Biochemist: What are we starting from?

Structural biologist: A nanobody modelled against an arsenical resistance operon repressor from Pseudomonadota. Every structure and outcome here is a computed prediction, not an assay result.

Biochemist: The target sequence is MYSEGTMLDTLTFLKCLAEPTRLNAMLLLQQEGELCVCELTEALGESQPKVSRHLAQLRQCGLLLDSREGQWVYYRLHPELPAWAQGLLREAGLGGNAALAAAKAALGAMANRPGKRCC

The starting nanobody is QVQLVESGGGLVQAGGTLKLSCAASGSISGIGLMAWYRQAPGKQRELVASIGKYGLAYYADSVKGRFTISKDNAENTLYLRMNSLKPEDTAVYYCKAEELIDDEEYEYWGQGTQVTVSS

Structure prediction before any mutation:
């Protein structure tokens, strides 16, 4: 018996998000669309090793895709995320999150934005 | 260490179907993301399809609707069913597996299987 790609369930999704850096990375990506690791690092205010570790964990969960354009690697939410998962992220983003607000402000202050340039 | 062995390639007429297999062995319990890549002569290796730890699949635009990635966790085997094959699908197809050990990402590649689509 083989599996054709089992659907993401709610508990697994929540477990993948149960860490502040991972949650805020997912929320930023939902709102911004695509970001590179240096944009995520600046926005989240964490060390690059910590951010990279959590991005790797989100990729292993299957929640992120990375793509390469030239020398730059960009991250985005998996385009096939179910509507319920996208809705859960949207609602979590409304919940009064000072870290997310600070992250968005930091993104807005970066050089080369909003030109969508990876560092 | 993880070993990946692809099989199922061959010569097929345009419009035909092939099913590729990639058997994983060794220390495989930590593998999350698996994928198929392909490389045509003179071109860069490109992602064809991927499947995450929890089954969420992604497809390159060039193969979406024609190819299906799946994984059999009991047999530790990744599959790619390729329908409606075109001469442009001619390439060596590679299996990739990724795992995260102590917050470091490791990747493993098979040796590839040739797919040739004649008109």
């Amino acid at each position: 018996m083989y599996s054709e790609g089992t659907m993401l369930d709610t508990l697994t999704f929540l477990k993948c998000l149960a860490e502040p850096t991972r949650l805020n990375a997912m929320l930023l990506l939902q709102q911004e669309g695509e970001l590179c690791v240096c944009e995520l690092t600046e926005a989240l205010g964490e060390s690059q090793p910590k951010v990279s570790r959590h991005l790797a964990q989100l990729r292993q969960c299957g929640l992120l895709l990375d793509s390469r354009e030239g020398q730059w690697v960009y991250y985005r939410l998996h385009p096939e995320l179910p509507a319920w998962a996208q809705g859960l992220l949207r609602e979590a983003g409304l919940g009064g999150n000072a870290a997310l607000a600070a992250a968005k402000a930091a993104l807005g202050a970066m050089a080369n934005r909003p030109g969508k340039r990876c560092c | 260490q993880v070993q990946l062995v692809e099989s199922g390639g061959g010569l097929v007429q345009a419009g035909g179907t092939l099913k590729l297999s990639c058997a994983a062995s060794g220390s495989i319990s930590g593998i999350g993301l698996m994928a198929w890549y392909r490389q045509a002569p003179g071109k860069q290796r490109e992602l064809v399809a991927s499947i995450g730890k929890y089954g969420l699949a992604y497809y390159a635009d060039s193969v979406k609707g024609r190819f299906t990635i799946s994984k059999d966790n009991a047999e530790n085997t990744l599959y790619l069913r390729m329908n409606s094959l075109k001469p442009e699908d001619t390439a060596v197809y590679y299996c990739k597996a990724e795992e995260l050990i102590d917050d470091e990402e490791y990747e493993y590649w098979g040796q590839g299987t040739q797919v040739t689509v004649s008109s």

How does it sit?

Structural biologist: Numbering each chain sequentially, the binder's CDR1 backbone hydrogen-bonds to target Q60. CDR2 packs around target L8, C61 and the H78 to L81 loop. CDR3 lies along a helix, forming salt bridges with target R53 and R59.

Biochemist: The first trial makes Y54->F in CDR2, with L100->W and E105->L in CDR3. What do the original residues touch?

Structural biologist: Y54 packs against target L8, T12 and C61, L100 against target A56 and Q57, and E105 pairs with target R59. The variant underperforms in silico, with no reliable pose. Losing the charge pair may contribute.

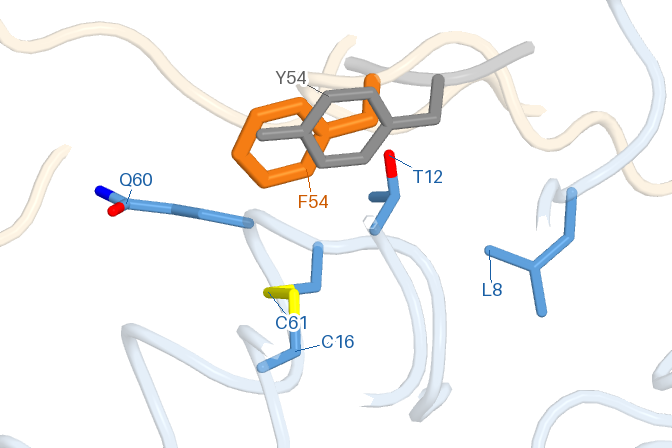
Y54->F near target L8, T12 and C61, with the old side chain gray, the new one orange and target residues blue. Each close-up shows one of several predicted models, with close polar atoms joined by dashes; the description keeps to bonds found in a majority of the models.

Biochemist: What about L56->Y in CDR2 and E99->Q in CDR3?

Structural biologist: L56 rests on target H78, E80 and L81, while E99 grazes target Q60. The pair is expected to help greatly and becomes the parent sequence. Y56 adds packing on target L8 and L63 and hydrogen-bonds to H78 and the E80 backbone. Q99 stays peripheral, so tyrosine's ring and hydroxyl are the likelier cause.

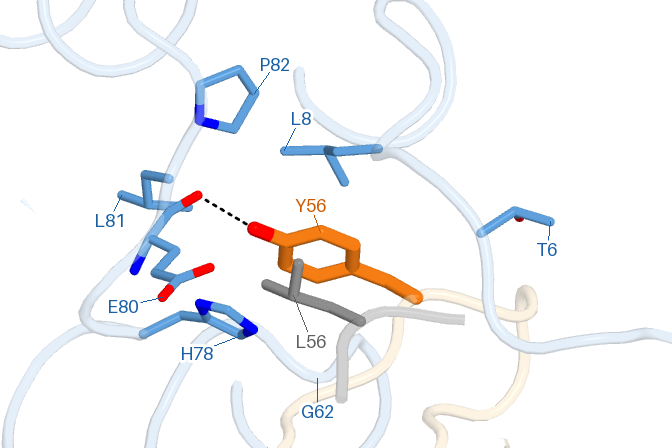
L56->Y beside target L8, H78, E80 and L81.

Biochemist: And G52->V with Y56->M, both in CDR2?

Structural biologist: G52 skims target Q60 to G62, and Y56 holds those new hydrogen bonds. This scores below the parent sequence. Both new side chains pack on target G62, but the tyrosine's bonds vanish, as do contacts from binder L33 and K53 to target Q60. Those losses may outweigh the packing.

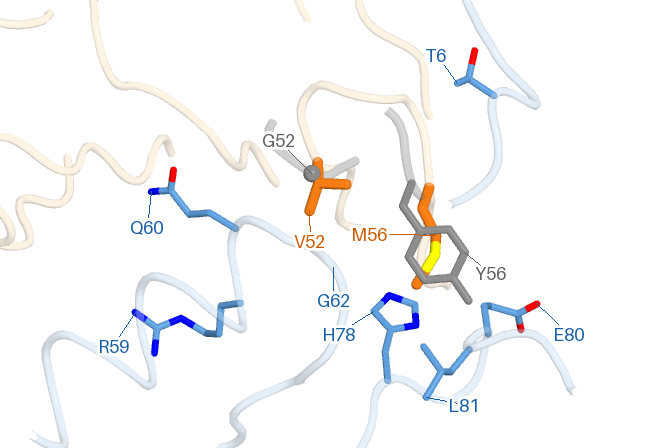
G52->V and Y56->M near target Q60, G62 and H78.

Biochemist: Next, L33->R in CDR1, with G55->Q and A57->R in CDR2?

Structural biologist: L33 contacts target Q60, G55 brushes target G5 and T6, and A57's backbone bonds to target H78. The set is expected to hurt badly. No dependable pose emerges, perhaps because three longer side chains crowd the interface.

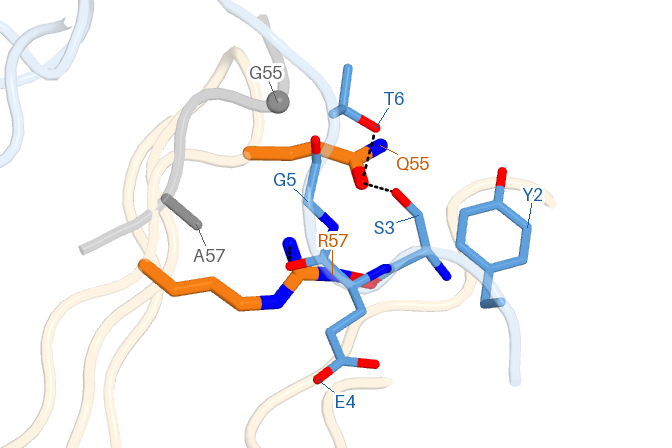
G55->Q and A57->R near target Y2 to T6.

Biochemist: Y56->K and Y59->S in CDR2, plus E98->W in CDR3?

Structural biologist: Y56 grips the target's H78 loop, Y59 has no stable contact, and E98 forms a salt bridge with target R59. The result falls far below the parent sequence and cannot be placed confidently. Removing both a ring and a charge pair plausibly costs too much.

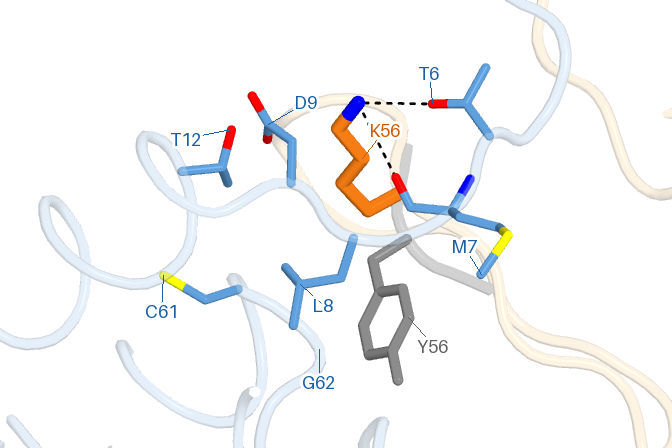
Y56->K near target L8, C61 and G62.

Biochemist: How about Y56->Q with A57->Y?

Structural biologist: Both original residues hydrogen-bond to target H78. This variant heavily underperforms in silico, without a trustworthy pose. A ring one position along apparently cannot replace the packing at 56.

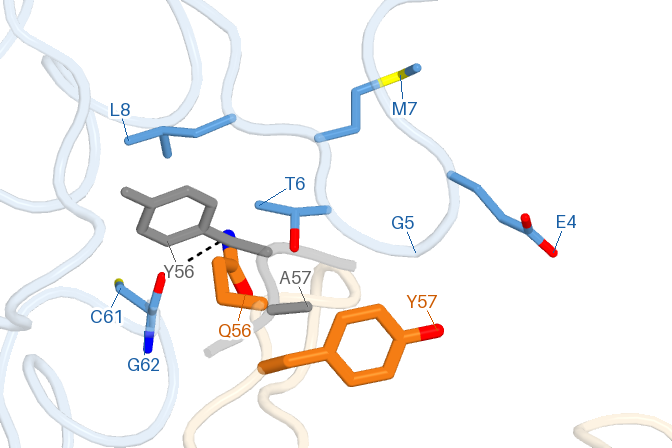
Y56->Q and A57->Y near target G5, L8 and G62.

Biochemist: Suppose three CDR2 tyrosines change: Y54->N, Y56->V and Y58->I.

Structural biologist: Y54 covers target T12, C16 and C61, Y56 lies between target L8 and L81, and Y58 covers target L65, H78 and P79. A large loss is predicted, and the placement is uncertain. Smaller side chains probably leave too much of that surface uncovered.

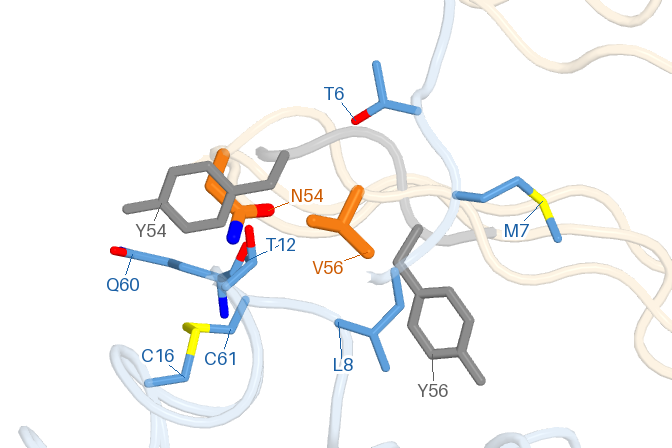
Y54->N and Y56->V near target L8, T12 and C61.

Biochemist: And A57->S with Y58->H?

Structural biologist: A57 bonds to target H78 through its backbone, and Y58 leans on target L65 and P79. These substitutions are expected to hurt considerably. No convincing pose remains, possibly because the smaller, more polar histidine suits that nonpolar patch poorly.

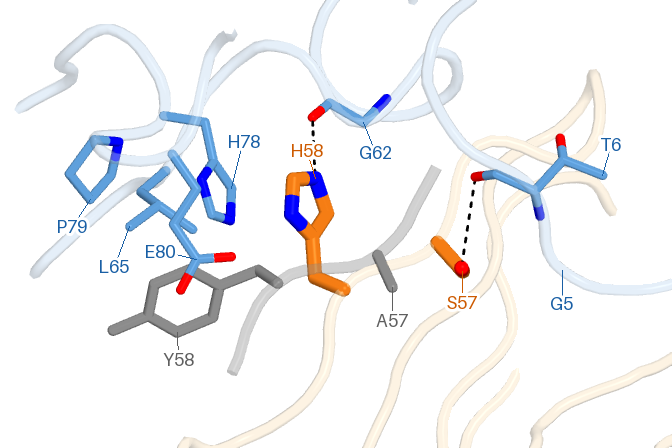
A57->S and Y58->H near target L65, H78 and P79.

Biochemist: What happens with Y56->R and L100->I?

Structural biologist: Y56 sits among target L8, L63, H78 and L81, and L100 lies on target A56, Q57 and Q60. The pair scores far below the parent sequence, with its position unresolved. A charge among leucines may be costly, as may isoleucine's different branching.

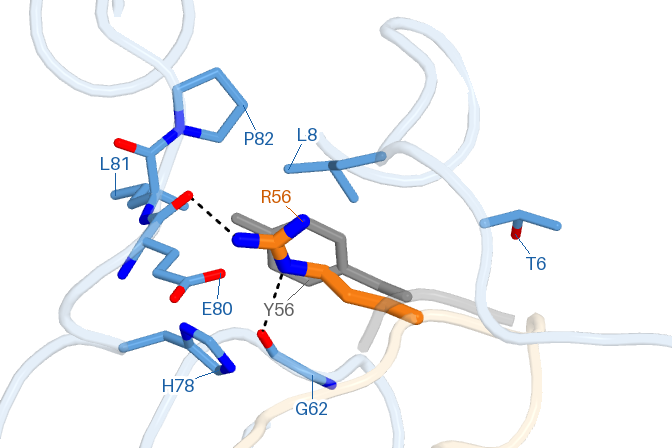
Y56->R near target L8, H78 and E80.

Biochemist: Then I51->R, G55->L and Y59->I, all in CDR2?

Structural biologist: I51 and Y59 make no lasting target contact, and G55 only grazes target G5 and T6. The variant underperforms sharply in silico and finds no reliable pose. The contacts don't explain it, though I51 may support the nanobody's own fold.

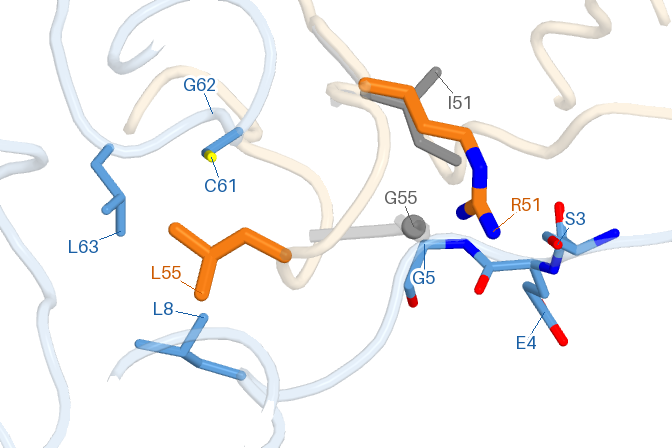
I51->R and G55->L laid onto the parent sequence's pose, near target G5, L8 and G62.

Biochemist: What of G52->T, Y56->M and A57->I?

Structural biologist: G52 lies lightly against target Q60 to G62, while Y56 and A57 bond to target H78. The trio outperforms in silico and becomes the parent sequence. T52 packs on target G62, M56 on target L8, G62, H78 and E80, and I57 on target E4 and G5. Binder L33 and K53 again lose contacts with target Q60. Methionine also appeared in the variant with V52 that scored lower, so the difference probably lies with threonine, isoleucine or both.

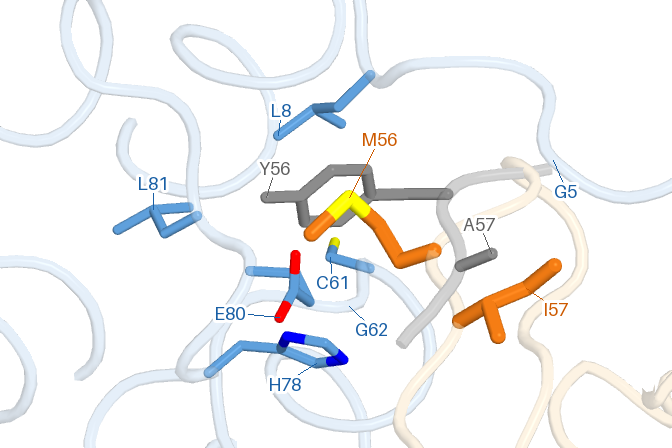
Y56->M and A57->I near target G5, L8, H78 and E80.

Biochemist: From there, M56->L, I57->T and L100->I?

Structural biologist: M56 spans target L8 to E80, I57 touches target E4 and G5, and L100 rests on the helix at target Q57. The set is expected to hurt severely, and no pose is dependable. L100->I has now featured in two steep drops, making it a suspect, though never alone.

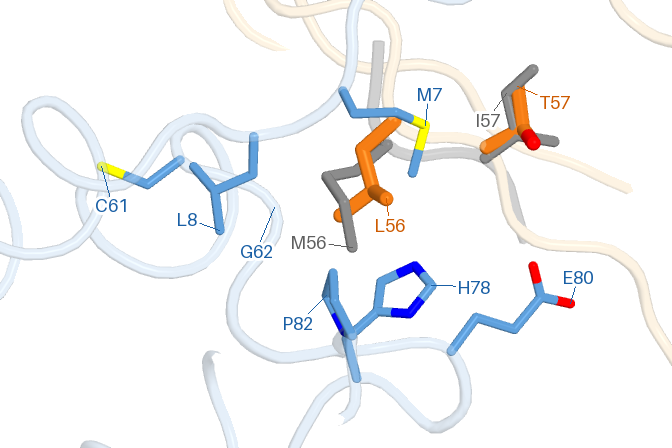
M56->L and I57->T near target L8, H78 and E80.

Biochemist: And Y54->S with G55->V?

Structural biologist: Y54 packs on target T12 and C61, and G55 sits near target G5 and T6. This scores below the parent sequence. S54 hydrogen-bonds to the backbones of target M7 and C61, V55 packs on target G5 and M7, and M56 reaches target L81. These gains seemingly cannot repay the missing ring.

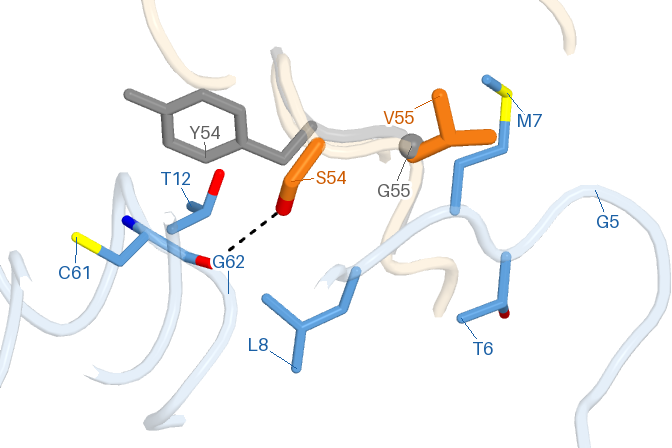
Y54->S and G55->V near target M7, T12 and C61.

Biochemist: How do S50->R and T52->F in CDR2 fare with L100->R?

Structural biologist: S50 just reaches target L65, T52 packs on target G62, and L100 on target A56, Q57 and Q60. They land far below the parent sequence, with no credible pose. Phenylalanine may be too bulky, and the arginines may be repelled by target R59.

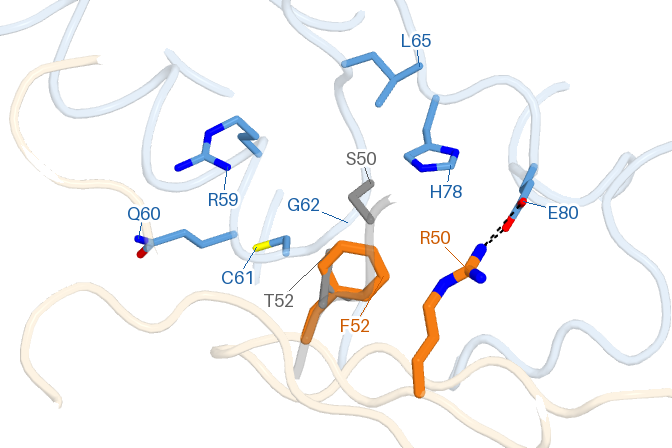
S50->R and T52->F near target R59, G62 and L65.

Biochemist: What about I31->N in CDR1 with E105->L?

Structural biologist: I31 hardly meets target Q60, while E105 packs on target A56 and pairs with target R59. The pair is expected to hurt greatly. N31 stays marginal, and L105 keeps the packing but loses the salt bridge. That loss is the likeliest cause, despite new hydrogen bonds from binder L33 and E98 to target Q60.

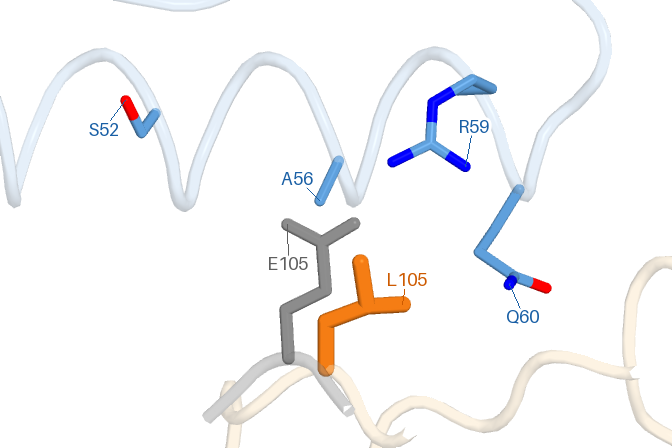
E105->L beside target A56 and R59.

Biochemist: And K53->Q and G55->N in CDR2, with I101->R in CDR3?

Structural biologist: K53 brushes target Q60, G55 skims target G5 and T6, and I101 has no consistent contact. The combination outperforms in silico and is carried forward. N55 hydrogen-bonds to the backbone of target T6 and packs on target M7. Q53 and R101 add little contact, and binder D103 loses a bond to target Q57. Asparagine's amide suits an exposed loop backbone and may explain the gain, though it is not isolated.

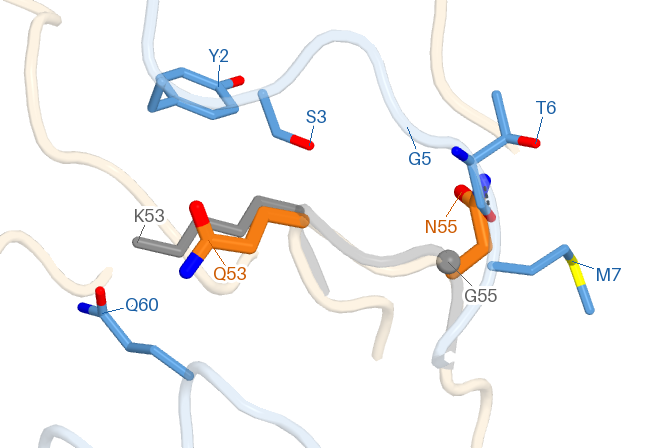
K53->Q and G55->N near target T6, M7 and Q60.

Biochemist: Which design is best overall?

Structural biologist: That one, which scores far above the start and has a confidently predicted interface. It carries G52->T, K53->Q, G55->N, L56->M, A57->I, E99->Q and I101->R.

Its sequence is QVQLVESGGGLVQAGGTLKLSCAASGSISGIGLMAWYRQAPGKQRELVASITQYNMIYYADSVKGRFTISKDNAENTLYLRMNSLKPEDTAVYYCKAEQLRDDEEYEYWGQGTQVTVSS

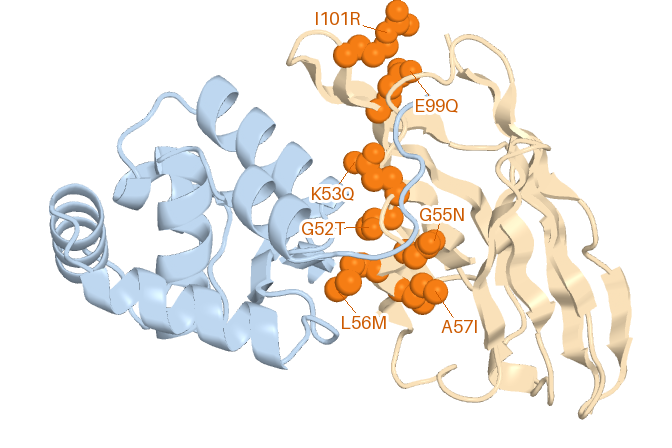
The final complex, with the target pale blue, the binder pale orange and side chains that differ from the start as orange spheres.

Biochemist: So what does this target want from a binder?

Structural biologist: In CDR2, the predictions favor tyrosines at 54 and 58, covering target L8, T12 and C61 on one side and L65 and P79 on the other. They favor a large uncharged residue at 56, methionine or tyrosine depending on its neighbors, with a compact threonine at 52 and asparagine at 55 for the target backbone. In CDR3, they favor leucine at 100 against the helix and glutamates at 98 and 105 for target R59, while CDR1's backbone holds target Q60.

They disfavor removing those glutamates, shrinking the tyrosines at 54 and 58, placing positive charge at 56 or 100, and crowding 52. Since the substitutions always come in groups, each single-position preference remains an inference.